Biochemist: A tryptophan on a target helix sits among several of this nanobody's side chains. The target is a HicA family addiction module toxin from Euryarchaeota.

Its sequence is: MSRRTYSGKEIVKALDKWDYKRIDQTGSHAKLRYIHPDTGEKRTVIVPMHDEIATGTLRDIADQCGANDFQKFLDAIEDLL

The starting binder is: EVQLVESGGGLVQPGGSLRLSCAASGFTLKYHITYWVRQAPGKGLEWVSEIMPYGVMSKYPQSVRGRFTISRDNAKNTLYLQMNSLRPEDTAVYYCAKGANEDSSTTTGLNLLVRGQGTLVTVSS

This is the structural model for those sequences.
């Protein structure tokens, strides 16, 4: 037992500081989007707004954000909280 | 209040190097995506680098890739841009920048970033 879990609210809080904006919410899922300010490149991330997000889902979220290293992604989130 | 203060610009010959600094106050750099942008004389703003927290990602446009390196010293709350193999077309005012207020629903354009006063880099013989 020893795994730190994260909520959807915690993930959204971090993504806001990374210039993701919530653009929609459908059911228990929030859709956030980053648009690069020069190139217009878009990244869309779907975040379940649960109290505890499964680790596999966290990996999917990290991939959607373009993260190269899952643990660094989690460290960045944790440092914000 | 958020402040960004750039320094380290100057006159340098082609092929030379400079290291720009950006002292940040009013917010903690390591929690935010941050950028370097530049404006050549008579031109619009151009993005030249960005860095995410914890080195999750650093990105560069093709025009500077391999020559410029963005970095951060979290203890000093300072952002850096190491510029190598400088060319005359790199002549510009360089700004460090961060995203605007969290309340923006859709944001495009470099002119919407919060940036400092800039530091001039001139690359000329």
């Amino acid at each position: 037992m020893s795994r730190r879990t994260y909520s959807g609210k915690e993930i959204v809080k971090a993504l806001d500081k990374w210039d993701y904006k919530r653009i929609d919410q459908t059911g228990s899922h929030a859709k956030l989007r980053y648009i690069h300010p020069d190139t217009g490149e878009k990244r869309t991330v779907i975040v379940p707004m649960h109290d505890e997000i499964a680790t596999g889902t966290l990996r999917d979220i990290a991939d959607q954000c373009g993260a190269n290293d899952f643990q660094k992604f989690l460290d960045a989130i944790e440092d914000l909280l | 209040e958020v402040q960004l203060v750039e320094s380290g610009g100057g006159l340098v010959q082609p092929g030379g190097s400079l290291r720009l600094s950006c002292a940040a106050s009013g917010f903690t750099l390591k929690y935010h995506i941050t950028y370097w942008v530049r404006q050549a004389p008579g031109k619009g703003l151009e993005w030249v680098s960005e860095i995410m927290p914890y080195g999750v990602m650093s990105k560069y446009p093709q025009s500077v890739r391999g020559r410029f390196t963005i970095s951060r010293d979290n203890a000093k709350n300072t952002l850096y841009l190491q510029m190598n193999s400088l060319r005359p077309e790199d002549t510009a005012v360089y700004y460090c920048a961060k995203g605007a207020n969290e309340d923006s629903s859709t944001t495009t354009g470099l002119n919407l970033l919060v940036r400092g006063q800039g530091t001039l880099v001139t690359v000329s013989s």

How should I read the comparisons?

Structural biologist: Every structure here, and every gain or loss, is a computed estimate, not a measurement. Each round compares a swap in the binder with the baseline, the best design so far, and only improvements carry forward. Numbering runs sequentially along each chain, with no antibody scheme.

Biochemist: What happens to binding when the binder carries p.Leu110Gln in CDR3?

Structural biologist: Predicted binding deteriorates sharply. Leu110 rests against target loop residues Pro37 and Asp38, with a backbone hydrogen bond to Pro37. Glutamine yields no reliable pose, perhaps because its polar amide suits the proline ring poorly.

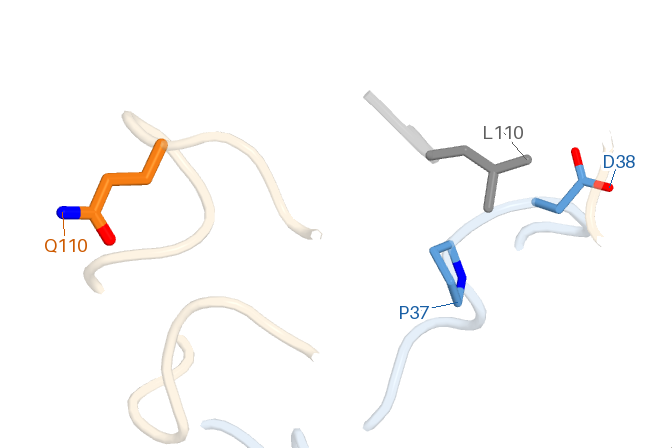
p.Leu110Gln is overlaid on the baseline pose, with the old side chain gray, the new one orange, and target Pro37 and Asp38 blue. Here and below, any dashes link polar atoms that lie close in one sampled model; the text counts only contacts that most of the models share.

Biochemist: Does p.Gly109Val, next door, make the binder stickier?

Structural biologist: No, it is predicted to be less sticky. The backbone of Gly109 also hydrogen-bonds to target Pro37. With valine the placement becomes uncertain, so the loop may need glycine's compactness or flexibility.

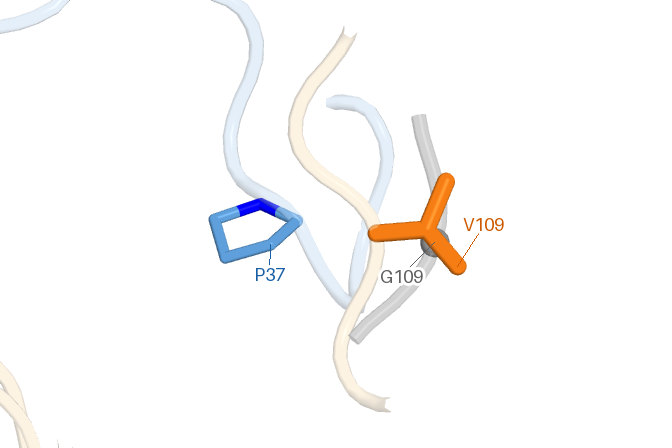
p.Gly109Val is shown beside target Pro37.

Biochemist: True or false: p.Tyr54Val in CDR2 strengthens binding.

Structural biologist: False; modelled binding gets much weaker. Tyr54 lies along target helix residues Asp75, Ala76 and Asp79, and hydrogen-bonds to Asp79. Valine gives no dependable complex, plausibly because it lacks both the reach and the hydroxyl.

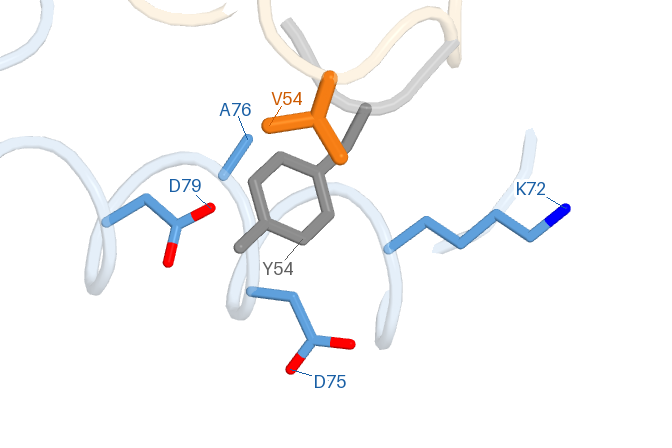
p.Tyr54Val is shown with target Lys72, Asp75, Ala76 and Asp79.

Biochemist: What would you expect from p.Met52Leu, also in CDR2?

Structural biologist: Expect weaker binding. Met52 leans on that helical tryptophan, target Trp18. The leucine variant cannot be placed confidently; a flexible, unbranched chain may fit the ring better than a branched one.

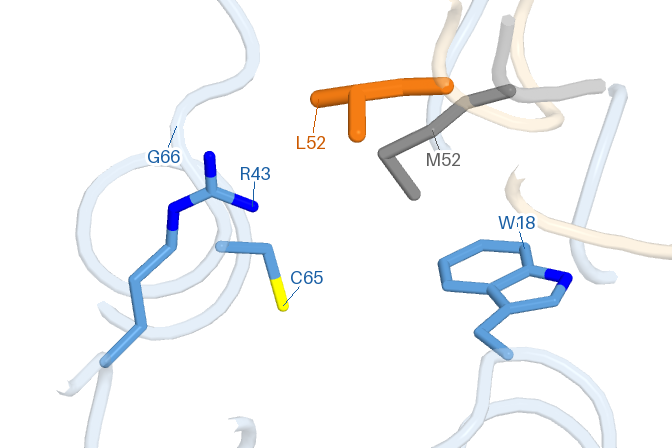
p.Met52Leu appears with target Trp18, Arg43, Cys65 and Gly66.

Biochemist: Does p.Gly109Ile leave binding intact?

Structural biologist: No, it severely impairs predicted binding. Glycine's backbone bond to target Pro37 gives way to an unresolved pose. Like valine, isoleucine branches near the backbone and may restrict the loop.

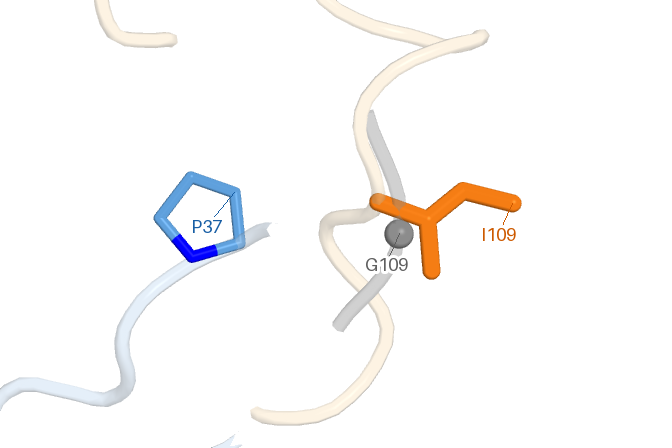
p.Gly109Ile appears beside target Pro37.

Biochemist: What happens with p.Leu110Arg?

Structural biologist: Computed binding falls steeply. Arginine could in principle pair with target Asp38, but no convincing pose emerges. Together with glutamine, this suggests that leucine's nonpolar contact with the target loop is what counts.

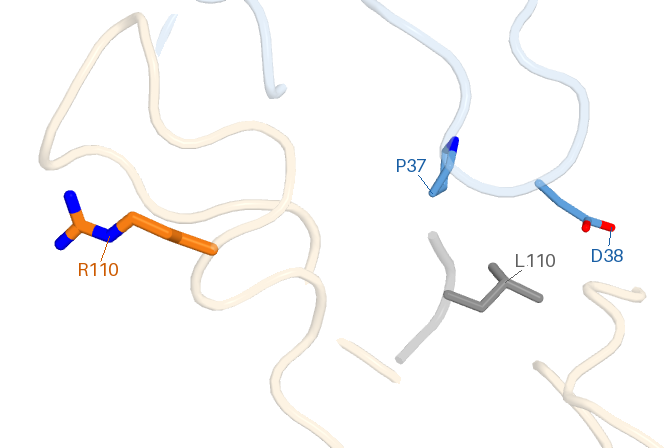
p.Leu110Arg is overlaid on the baseline pose beside target Pro37 and Asp38.

Biochemist: Does p.Ile33Val in CDR1 make the binder stickier?

Structural biologist: No, far less sticky, by prediction. Ile33 nestles against target Trp18, Asp19 and Tyr34. Valine is just one carbon smaller, yet gives no trustworthy arrangement, which suggests that this space needs filling closely.

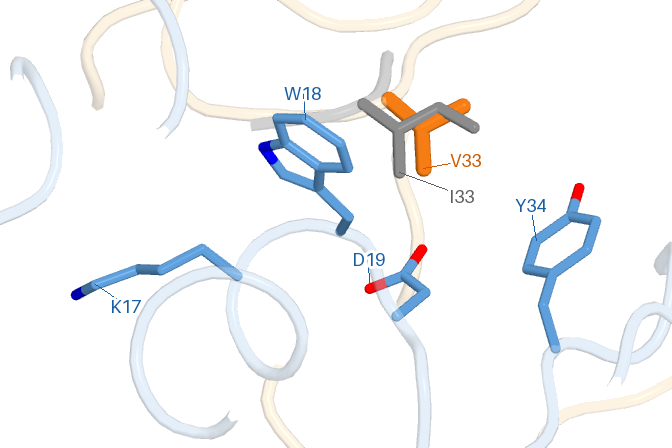
p.Ile33Val is shown with target Lys17, Trp18, Asp19 and Tyr34.

Biochemist: True or false: p.Tyr35Leu, also in CDR1, strengthens binding.

Structural biologist: False; predicted binding gets far weaker. Tyr35 hydrogen-bonds to target Asp19 and Tyr34 and touches Pro37. Leucine's side chain can make neither bond, which may be why its pose is uncertain.

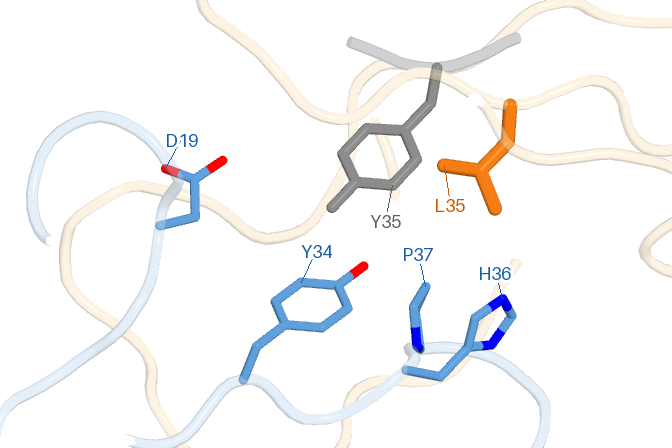
p.Tyr35Leu appears with target Asp19, Tyr34, His36 and Pro37.

Biochemist: What would you expect from p.Gly109Ala?

Structural biologist: Expect weaker binding. Even a methyl group, added where the backbone meets target Pro37, leaves the placement in doubt. That points to very little room, or to a backbone shape that favors glycine.

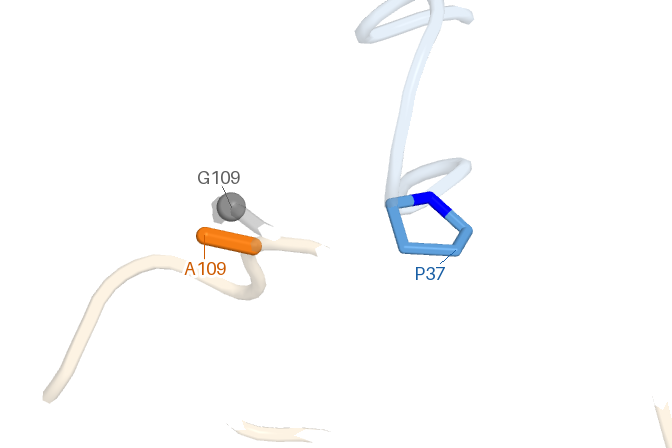
p.Gly109Ala is drawn beside target Pro37.

Biochemist: Does p.Tyr54Leu leave binding intact?

Structural biologist: No, it impairs modelled binding, though less than valine does. There is again no reliable pose. Leucine may replace more of the ring's contact with the target helix, but cannot supply the hydrogen bond to Asp79.

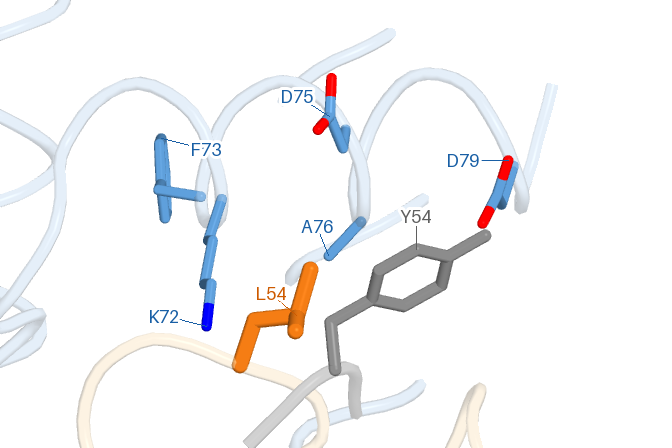
p.Tyr54Leu is shown with target Lys72, Phe73, Asp75, Ala76 and Asp79.

Biochemist: What happens when the binder carries p.Gly109Leu?

Structural biologist: Predicted binding deteriorates. The pose is unclear, presumably because a side chain again disturbs the approach to target Pro37. Leucine costs less than isoleucine, so size alone does not set the penalty.

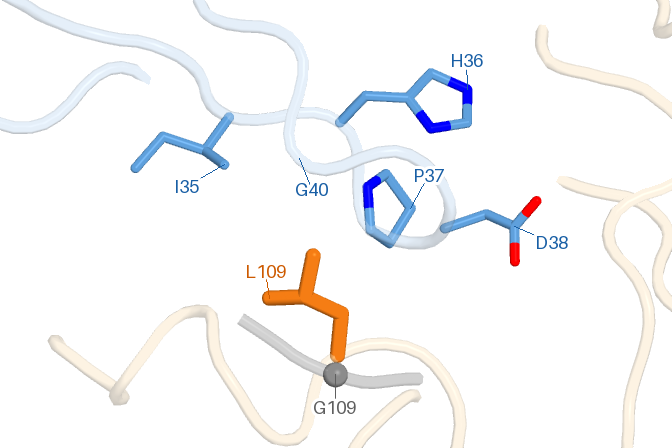
p.Gly109Leu appears with target Ile35, His36, Pro37, Asp38 and Gly40.

Biochemist: Does p.Val56Ile in CDR2 make the binder stickier?

Structural biologist: Yes, much stickier in the prediction, and it becomes the baseline. Valine touches target Ala67 and Lys72. Isoleucine keeps those contacts, reaches target Trp18 and Phe73, and adds backbone hydrogen bonding to Asn68. The extra carbon probably fills a hydrophobic gap beside the aromatic rings.

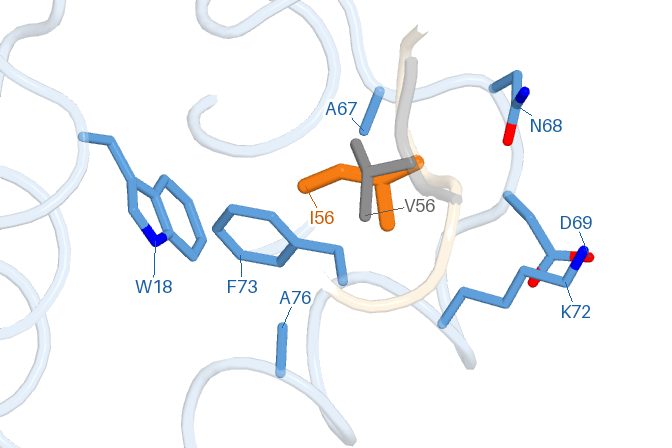
p.Val56Ile is shown with target Trp18, Ala67, Asn68, Lys72 and Phe73.

Biochemist: True or false: p.Gly109Asn strengthens binding on this baseline.

Structural biologist: False; computed binding gets much weaker. Gly109 now only grazes target Pro37, yet asparagine gives no dependable pose. So faint a contact hardly explains the loss, and with polar and nonpolar replacements alike losing, loop shape seems the likelier cause.

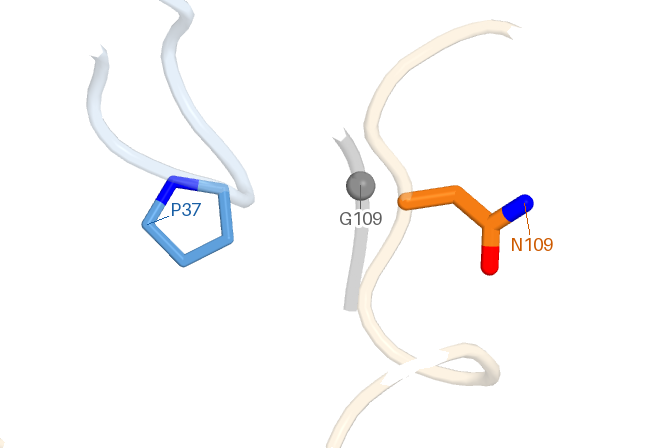
p.Gly109Asn is shown beside target Pro37.

Biochemist: What would you expect from p.Lys30His in CDR1?

Structural biologist: Expect much weaker binding. Lys30 forms a salt bridge with target Asp79, which the shorter, mostly neutral histidine scarcely reaches. Binder Tyr31 also loses its backbone hydrogen bond to target Trp18, and binder His32 and Ile33 lose contacts with target Lys17. Binder Met57 gains contact with target Gly66, and binder Gly109 regains its bond to target Pro37, but these apparently cannot compensate.

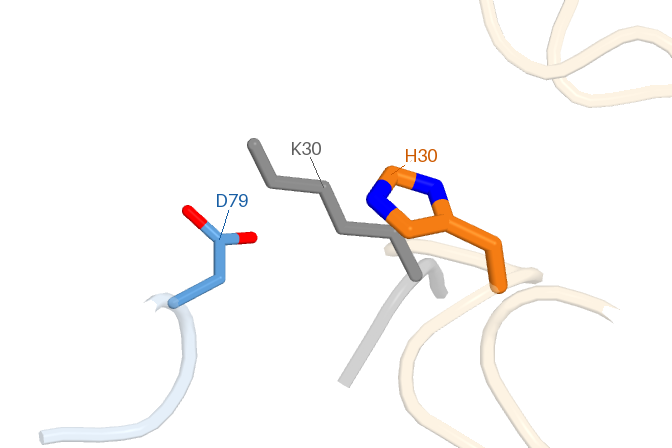
p.Lys30His appears beside target Asp79.

Biochemist: Does p.His32Tyr, in the same loop, leave binding intact?

Structural biologist: Yes, and it improves predicted binding, so it joins the baseline. Both rings lie against target Lys17, and binder Tyr31 now touches that lysine too. The larger ring may help settle CDR1 along the lysine's hydrocarbon stem.

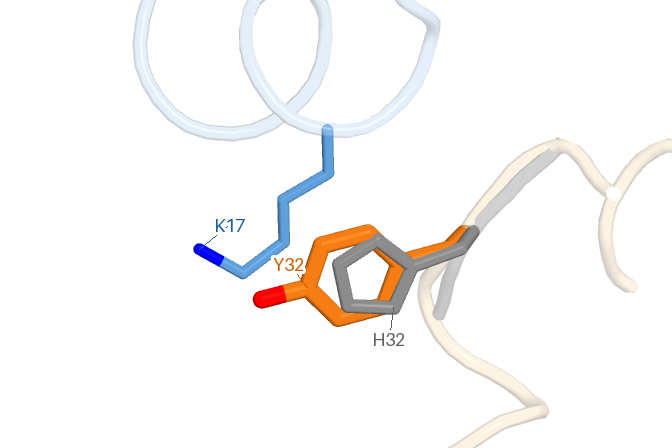
p.His32Tyr is drawn beside target Lys17.

Biochemist: What happens with its neighbor, p.Tyr31Arg?

Structural biologist: Modelled binding deteriorates greatly. Tyr31 contacts target Lys17, Asp79 and Leu80, and its backbone hydrogen-bonds to Trp18. Arginine leaves the complex uncertain, possibly because it removes the ring and brings positive charge near target Lys17.

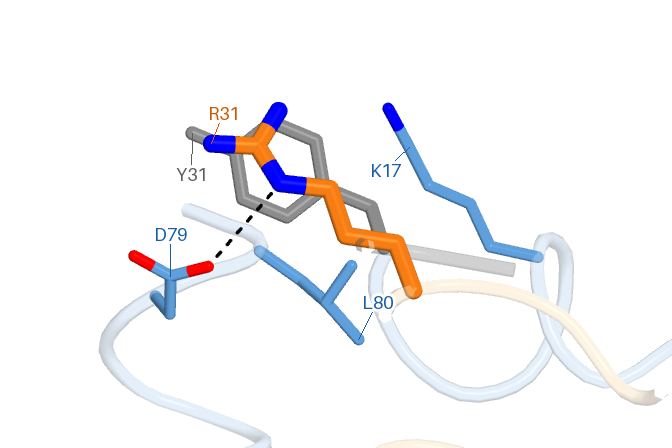
p.Tyr31Arg is shown with target Lys17, Asp79 and Leu80.

Biochemist: Does p.Met57Tyr in CDR2 make the binder stickier?

Structural biologist: Yes, it is predicted to be stickier, and the swap is kept. Methionine and tyrosine both merely brush target Arg43, Cys65 and Gly66, so the contacts do not explain the gain.

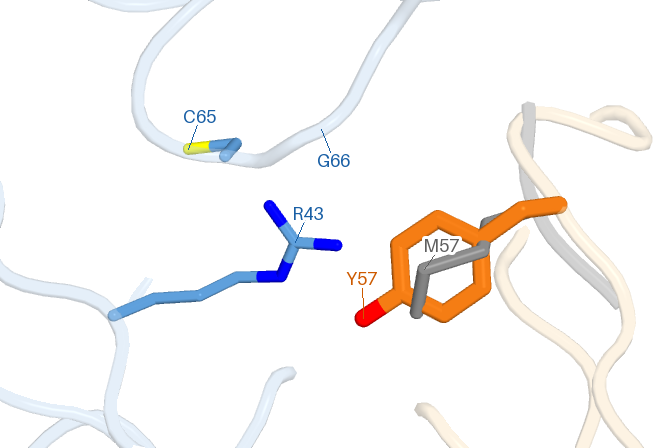
p.Met57Tyr appears with target Arg43, Cys65 and Gly66.

Biochemist: True or false: p.Tyr32Glu strengthens binding.

Structural biologist: False; predicted binding gets weaker. Glutamate still touches target Lys17, but forms no salt bridge despite the opposite charge, and binder Tyr31 loses its contact with that lysine. An aromatic surface seems more useful here than an acid.

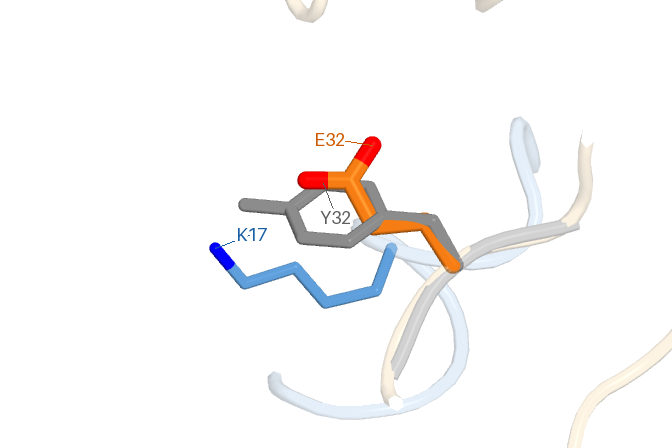
p.Tyr32Glu is shown beside target Lys17.

Biochemist: What would you expect from p.Tyr32Lys?

Structural biologist: Expect far weaker binding. Tyrosine rests on target Lys17, whereas lysine gives no credible pose. Losing the ring and bringing like charges together could explain why it fares worse than glutamate.

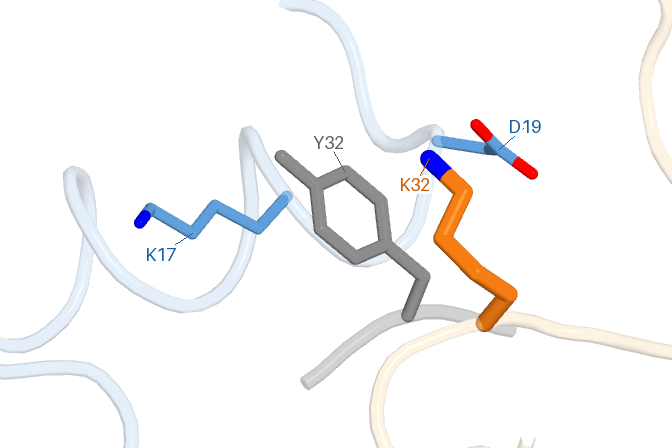
p.Tyr32Lys appears with target Lys17 and Asp19.

Biochemist: Which design ranks highest overall?

Structural biologist: The one carrying p.Val56Ile, p.His32Tyr and p.Met57Tyr. Its predicted binding is far better than the starting binder's, and its interface is modelled with confidence. Ile56 retains its packing there, though not the hydrogen bonding to target Asn68.

Its sequence is: EVQLVESGGGLVQPGGSLRLSCAASGFTLKYYITYWVRQAPGKGLEWVSEIMPYGIYSKYPQSVRGRFTISRDNAKNTLYLQMNSLRPEDTAVYYCAKGANEDSSTTTGLNLLVRGQGTLVTVSS

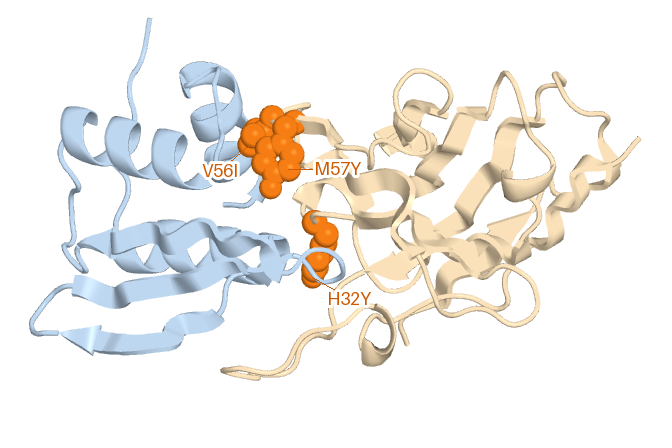
The whole final complex shows the target in pale blue, the binder in pale orange, and the side chains that differ from the start as orange spheres.

Biochemist: So what does this target want from a binder?

Structural biologist: The predictions favor closely fitted hydrophobic side chains around target Trp18: isoleucine at binder positions 33 and 56, and methionine at 52. They favor a salt bridge and a hydrogen bond to target Asp79, from binder Lys30 and Tyr54, and aromatic rings at binder positions 31 and 32 against target Lys17. Around target Pro37, they favor binder Gly109, a nonpolar Leu110, and Tyr35 with its hydrogen bonds. Tyrosine is also preferred to methionine at binder position 57, for unclear reasons.

They argue against shortening either isoleucine, putting leucine at 52, trading Tyr35 or Tyr54 for aliphatic residues, giving up the Lys30 salt bridge, adding a side chain at 109, or making 110 polar. They also disfavor replacing a packing residue with a charged one, even when the target offers an opposite charge nearby.